A minibinder against a TIGR02453 family protein from Cytophagales

Here is our target, the TIGR02453 family protein: MNLALILDFLRALAANNNKAWMDQHRADYHQARAEYTAFIAQLLRDASADLEPGLRGLSPSEVMFRINKNDRFQQSDEPYKRHMGAGIKPGGRHSPQAGYFIALQPDGETYVGAGRWMPEPQQLAGIRQEIHYNGAAFHAIRQHPELVHHFPHGLDQSQALKTAPKGYDKTDPDIEWLRLKSFFVWRSFSDADVRRPDFPARVLEAWQAAKPFVQFLNEAMTGE

And here is the starting binder, 64 residues long: MRRKDDDDYYDSSGRSMIRIFEEFLKRNGLIPSSDEEFDRLFDEFLDYGYEGLSWDEIIKKIRR

Co-folded model of the target and the binder:
Amino acid sequence: MNLALILDFLRALAANNNKAWMDQHRADYHQARAEYTAFIAQLLRDASADLEPGLRGLSPSEVMFRINKNDRFQQSDEPYKRHMGAGIKPGGRHSPQAGYFIALQPDGETYVGAGRWMPEPQQLAGIRQEIHYNGAAFHAIRQHPELVHHFPHGLDQSQALKTAPKGYDKTDPDIEWLRLKSFFVWRSFSDADVRRPDFPARVLEAWQAAKPFVQFLNEAMTGE
Amino acid sequence: MRRKDDDDYYDSSGRSMIRIFEEFLKRNGLIPSSDEEFDRLFDEFLDYGYEGLSWDEIIKKIRR
Repeated sequence: MNLALILDFLRALAANNNKAWMDQHRADYHQARAEYTAFIAQLLRDASADLEPGLRGLSPSEVMFRINKNDRFQQSDEPYKRHMGAGIKPGGRHSPQAGYFIALQPDGETYVGAGRWMPEPQQLAGIRQEIHYNGAAFHAIRQHPELVHHFPHGLDQSQALKTAPKGYDKTDPDIEWLRLKSFFVWRSFSDADVRRPDFPARVLEAWQAAKPFVQFLNEAMTGE
Repeated sequence: MRRKDDDDYYDSSGRSMIRIFEEFLKRNGLIPSSDEEFDRLFDEFLDYGYEGLSWDEIIKKIRR
């Protein structure tokens, strides 16, 4: 697999993000997509062996996201994403559970993450109850040295509610976590990092560090 | 604006959220008059849901 080829294609697409250009460069897209498919296949084999057995039997097509933007994100005239992404979790990319994520994007925008984005309101209520009533476990996981080493910025807080959610007091000692709408960690990788032969192993190491966090979220969302 | 505008995360979760919202609309006899009204009501539904409101509370907010 040639990840540099993927980054080069995505850079060219970003500079020429329109249907006419993509149609003229469809063969280049298929080549980059084939390299990405091979990369995701490797990650699935490694993660099913060493991270999450529930990934066994998933194909790359079940976890890879499309290159076309969703119509509901029409704040831009660009019809195509600037990255190639995957949501790696049991049941595939649409599964309503916490999982593992990667997006290849040039110019230092590659990211690797884990957690639950935009949980359903019932799931969110379960996560908040677990934080409130089992806060010691939540903070032990959030502050674990392996998680902090791989994701030094901690849980993303960019999409929090401005006020306390209903049923929680604004003076709650855990209020900053209870106000979150999504629960995930992420980090970036440079283009040089992506080109390293051991990049797939580095991705898996980051995901392994996040496994206890993913488990905490999945248990919280089911009430277990 | 990576997380706010990231199509992959919306694509990952948004389909099930749309199905839940469509059930909310059906339960309450609401028929949005346009795609723009659908999107506006969906955003309100999500915002109120993330604030912790029940469907009964959300419908009261939307119908005001």

The site on the target offers aromatic side chains such as F65, F73 and W117, basic ones such as R66, K81 and R93, and a loop running through M118 to E120. The binder has three helices. Every residue we discuss numbered 65 or above is the target's, and the rest are the binder's. All structures and outcomes here are computed, with each change judged from a predicted interface rather than measured. Each step modifies the current lead, the best design so far, and is compared with it.

We begin with D5W and L53E, and predicted affinity is far lower. D5, in helix 1, has no steady target contact, and loop residue L53 only grazes target K166. The variant cannot be placed reliably, and those sparse contacts do not explain why.

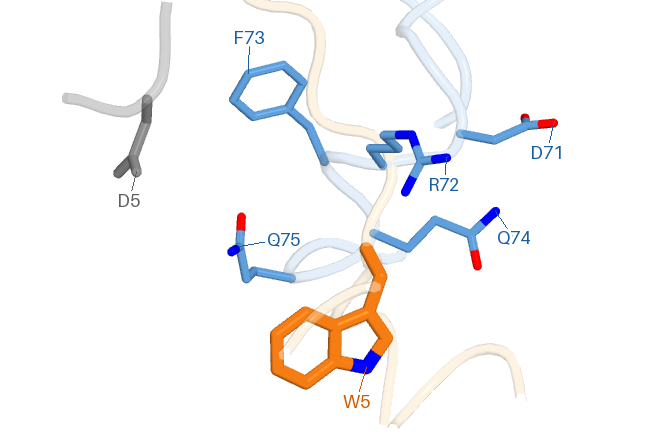
D5W is laid onto the earlier pose near target D71 to Q75, with the old side chain gray, the new one orange and target residues blue. Each close-up shows one of several predicted models, with close polar atoms joined by dashes; a bond that most other predictions lack is treated as absent in the text.

Next, Y50D with G52W sends predicted affinity far lower. In the lead, Y50 of helix 2 rests against target L124 and K181 and hydrogen-bonds to the P119 backbone, while G52 just brushes K166. No dependable complex emerges. Losing the ring is a plausible cause, but the substitutions are not separated.

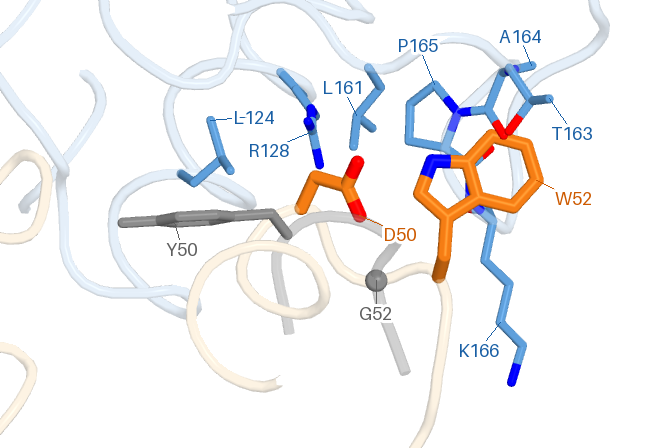
Y50D and G52W are laid onto the earlier pose near target L124, R128 and K166.

With G49W and G52Y, predicted affinity is again much lower. These glycines make only glancing contact with target P121 and K166, and the variant's position is uncertain. Bulky rings may not fit around the end of helix 2.

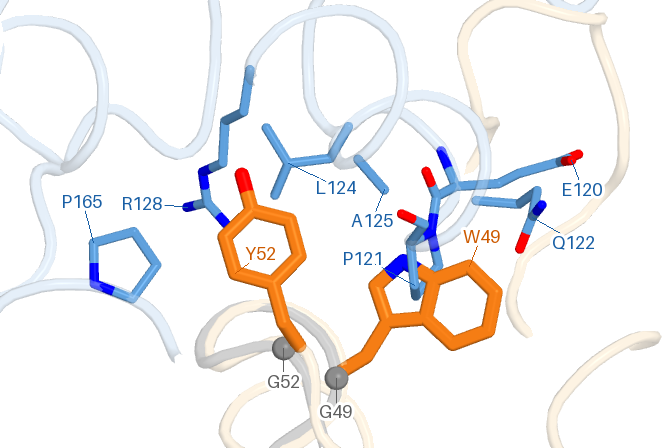
G49W and G52Y are overlaid on the earlier pose near target P121, R128 and P165.

Pairing I18D with Y50I gives far lower predicted affinity. I18, in helix 1, scarcely reaches target R72, and isoleucine at 50 lacks tyrosine's length and hydroxyl. Either change could be responsible, and there is no reliable structure to consult.

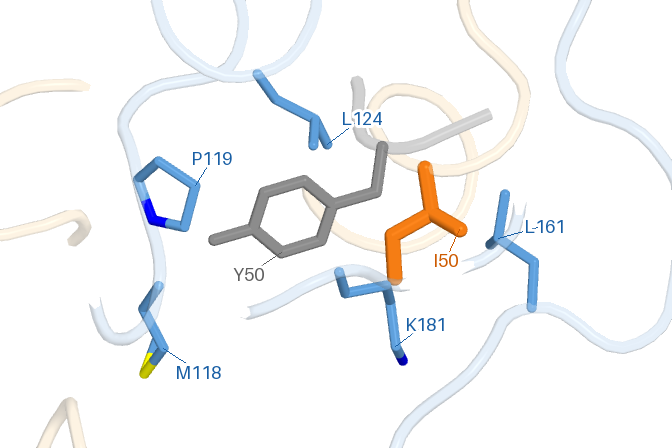
Y50I is overlaid on the earlier pose near target P119, L124 and K181.

Predicted affinity is lower for M17I with I18E. The lead's M17, in helix 1, lies against target E120 and P121, but the new contacts are uncertain. Both variants with an acid at 18 fare worse, though neither tests it alone.

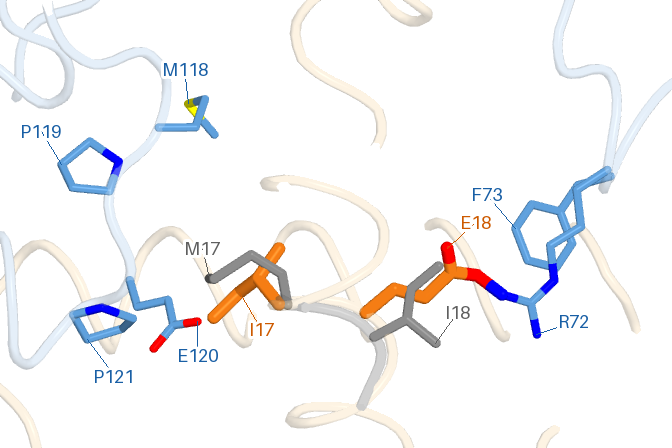
M17I and I18E are shown with target R72, F73, E120 and P121.

L46I leaves predicted affinity about the same. This helix 2 position goes from skimming target M118 to packing against it, and binder D47 gains a salt bridge to K181, while I20 loses contact with E120. The changes may offset each other, and we keep the starting design.

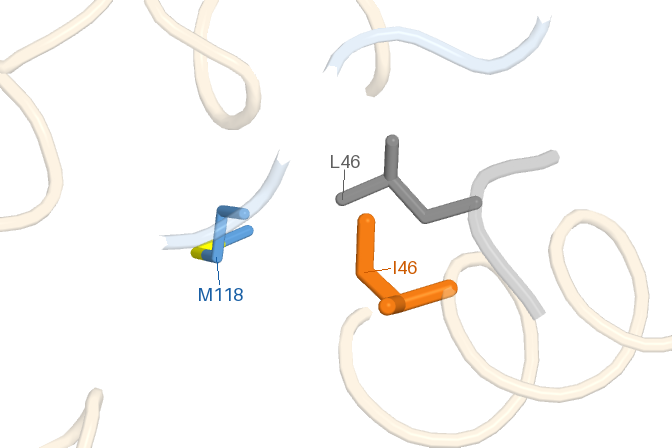
L46I is shown beside target M118.

Now take D5L with S12T: predicted affinity is far higher. Where aspartate had no steady partner, L5 nestles against target W117 and F184. T12 keeps the contact with F65 but loses serine's hydrogen bonds to K89 and the R93 backbone, and binder K4 picks up H83 and Q105. Covering aromatic surface with leucine is an appealing explanation, although credit belongs to the pair. Both substitutions enter the current lead.

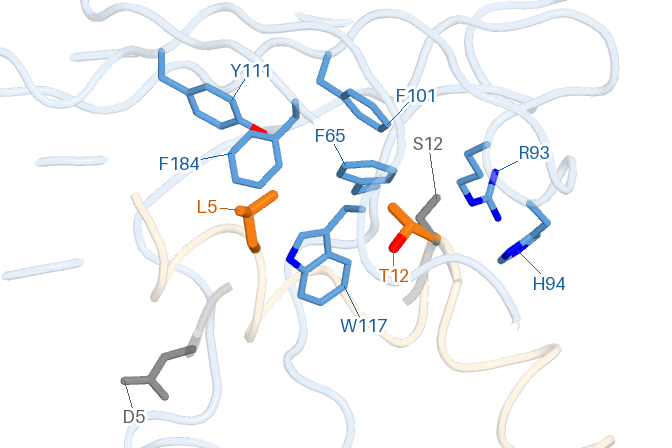
D5L and S12T are shown with target F65, R93, W117 and F184.

K4A with S13E makes predicted affinity far lower. Alanine still touches target H83 and Y111 but gives up lysine's hydrogen bonds to Q105 and E109 and its salt bridge with E109. Further along helix 1, E13 trades a hydrogen bond to the W117 backbone for salt bridges with K89 and R116. The new charge pairs apparently cannot repay the losses.

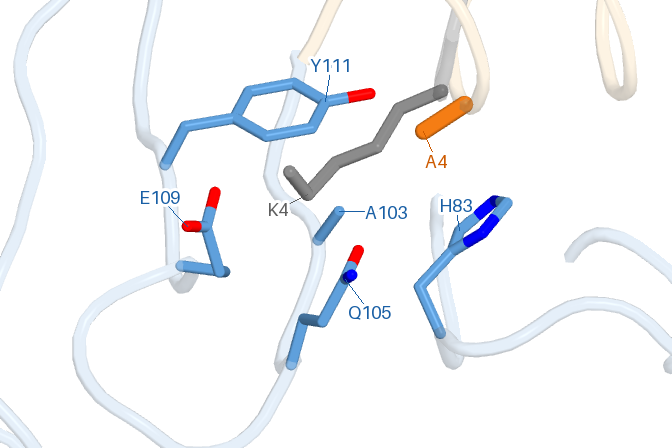
K4A is shown with target H83, Q105, E109 and Y111.

After I20Y, predicted affinity is essentially unchanged. Tyrosine keeps the contact with target E120 and adds P121 and Q122, so touching more surface need not help. The lead retains isoleucine.

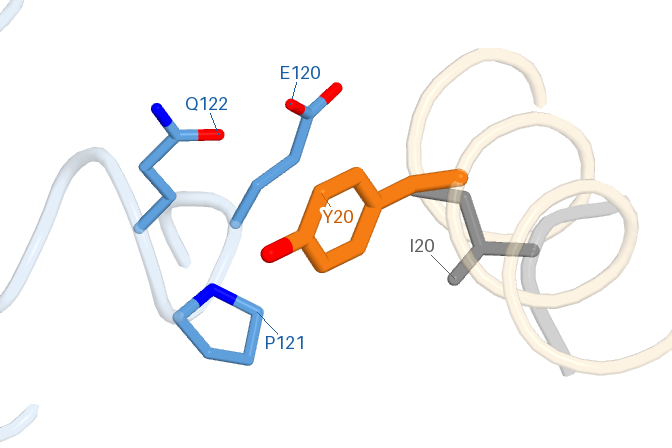
I20Y is shown with target E120, P121 and Q122.

D11L alone yields much lower predicted affinity. In helix 1, D11 forms salt bridges with target R66 and K81 and a hydrogen bond to the R66 backbone. A leucine side chain can do none of this, which probably explains why the variant finds no convincing placement.

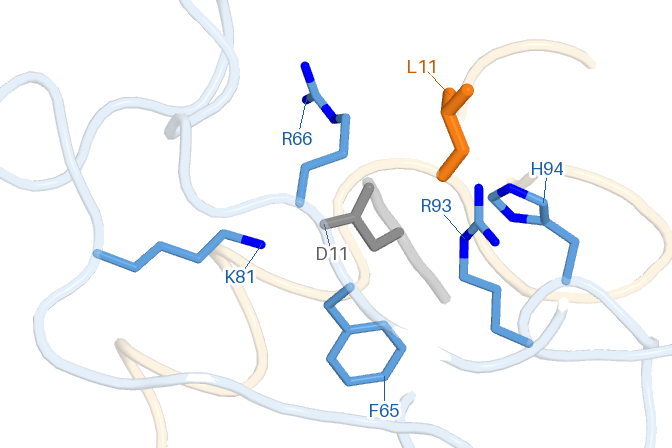
D11L is laid onto the earlier pose among target F65, R66, K81 and R93.

The step combining D6E and S16N gives higher predicted affinity. Position 6 stays in marginal contact with target Q75 and W117. Position 16, which hardly met E120, now hydrogen-bonds to the H94 backbone, and binder S13 gains a bond to the M118 backbone. These bonds may account for the gain, though neither substitution is tested alone. We carry both forward.

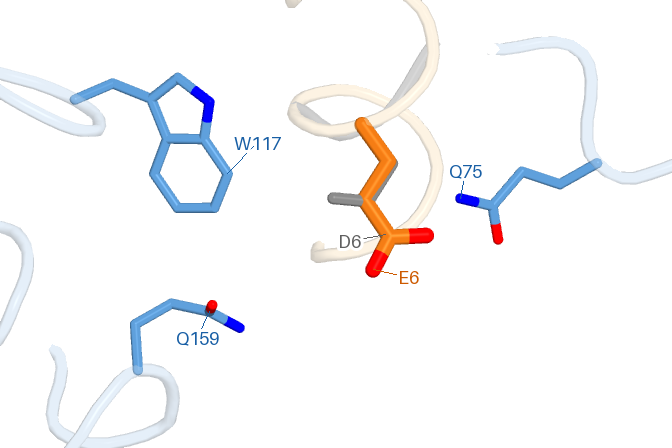
D6E is shown with target Q75, W117 and Q159.

For L5R with N16I, predicted affinity is far lower. R5 still meets target W117 and exchanges F184 for F101 and Y111, but brings a charge into that aromatic patch. I16 loses the bond to H94, and binder S13 loses its bonds to the target backbone. Either substitution could contribute.

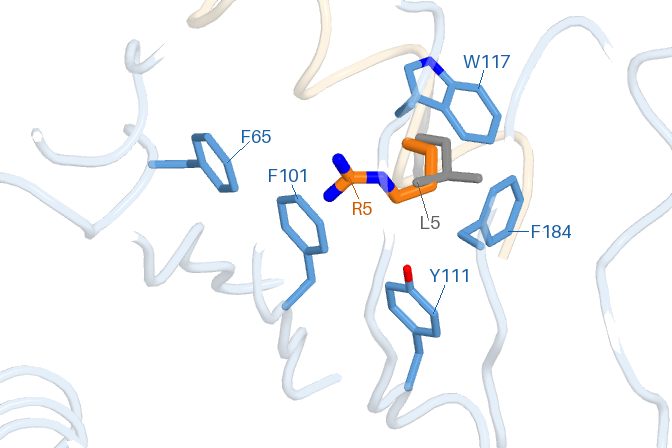
L5R is shown with target F101, Y111, W117 and F184.

Y50E drives predicted affinity far lower. In the current lead, tyrosine fits against target M118, P121, L124 and K181 while bonding to the P119 backbone. With glutamate, the complex is no longer modelled with confidence. This single substitution suggests that the ring and its hydroxyl matter, consistent with the aspartate and isoleucine variants.

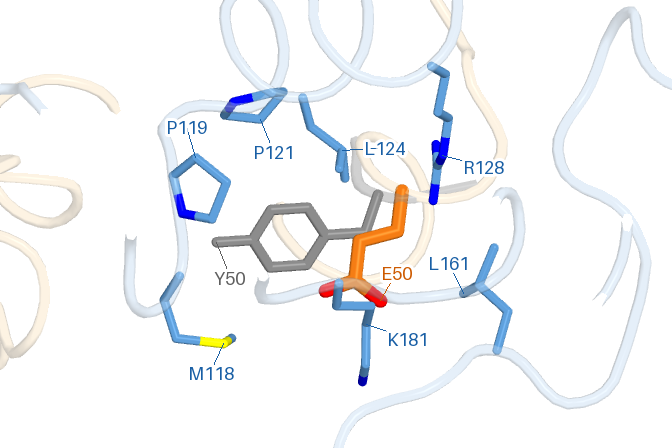
Y50E is overlaid on the earlier pose near target M118, P119, L124 and K181.

K4N and D11N together leave predicted affinity much lower. N4 hydrogen-bonds to target H83 and Q105 but loses E109. N11 loses the salt bridges to K81 and R93 and only brushes N70 and H94. Neutral amides seem to be poor stand-ins for at least one of these charges.

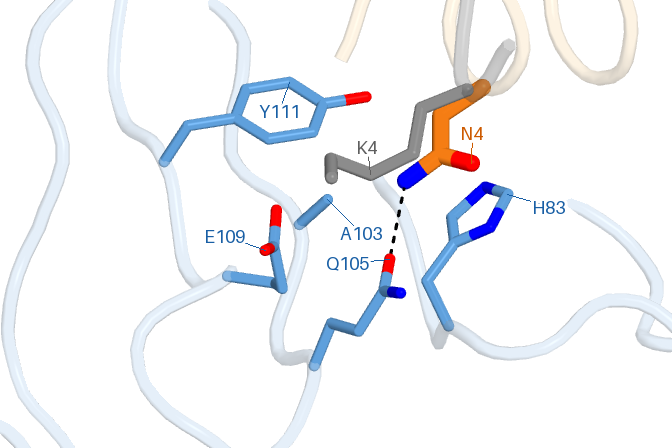
K4N is shown with target H83, Q105, E109 and Y111.

With S13L, predicted affinity is far lower. Serine hydrogen-bonds to the backbone of target W117 and M118, whereas leucine makes only faint contacts around P96 and R116. Taken with the glutamate variant, this suggests a spot suited to a small hydrogen-bond donor.

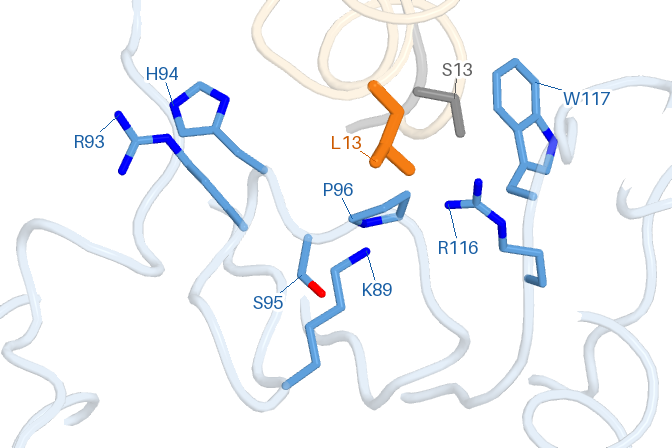
S13L is shown with target K89, P96, R116 and W117.

D11F also gives far lower predicted affinity. The ring leans on target N70, but the salt bridges to K81 and R93 and the bonds to R66 and H94 disappear. Leucine, asparagine and phenylalanine all remove the negative charge, the likely common problem among these basic neighbours.

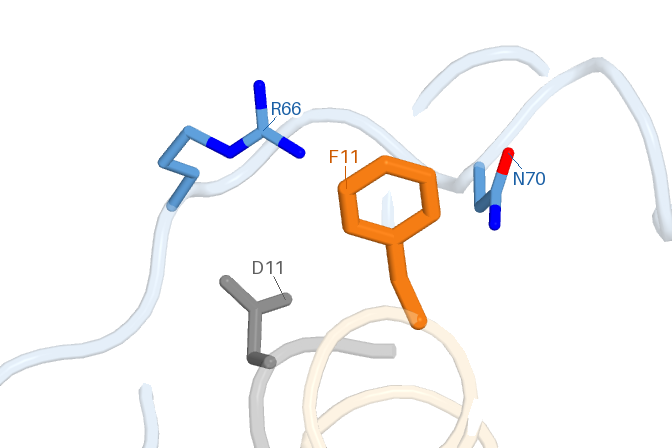
D11F is shown near target R66 and N70, with the old binder laid onto the new pose.

M17N brings higher predicted affinity. Methionine's packing against target E120 and P121 gives way to hydrogen bonds with the backbone of M118 and E120, while binder N16 settles against E120 and L46 against P121. A short amide appears to suit this loop's backbone, offering bonds that the earlier isoleucine side chain could not. We keep the substitution.

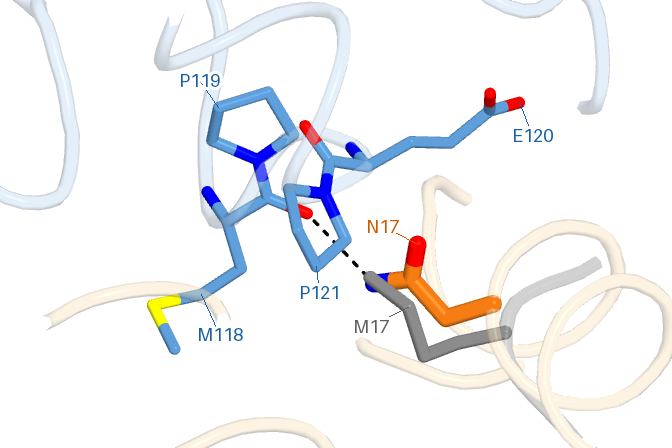
M17N is shown with target M118, P119, E120 and P121.

The best design overall carries D5L, D6E, S12T, S16N and M17N, and its predicted affinity is far higher than that of the start. Its sequence is: MRRKLEDDYYDTSGRNNIRIFEEFLKRNGLIPSSDEEFDRLFDEFLDYGYEGLSWDEIIKKIRR

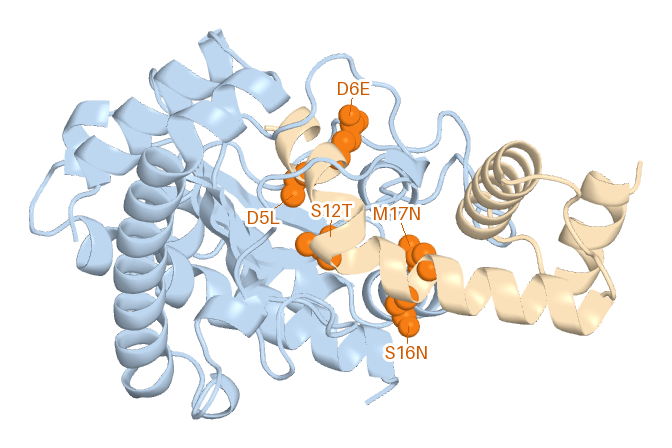
The final complex has the target in pale blue and the binder in pale orange, with side chains that differ from the start as orange spheres.

So what does this target want? Along binder helix 1, the predictions favor aspartate at 11 facing target R66, K81 and R93, with serine at 13 and asparagine at 17 bonding to the target backbone between W117 and E120. In helix 2, they favor tyrosine at 50 against target P119, L124 and K181. Single substitutions support each of these choices.

Paired substitutions point more tentatively to lysine at 4 beside target E109, leucine at 5 against W117 and F184, and asparagine at 16. The predictions disfavor removing the charge at 11, enlarging 13 or replacing the ring at 50, and possibly an acid at 18 or bulky rings in place of glycines 49 and 52.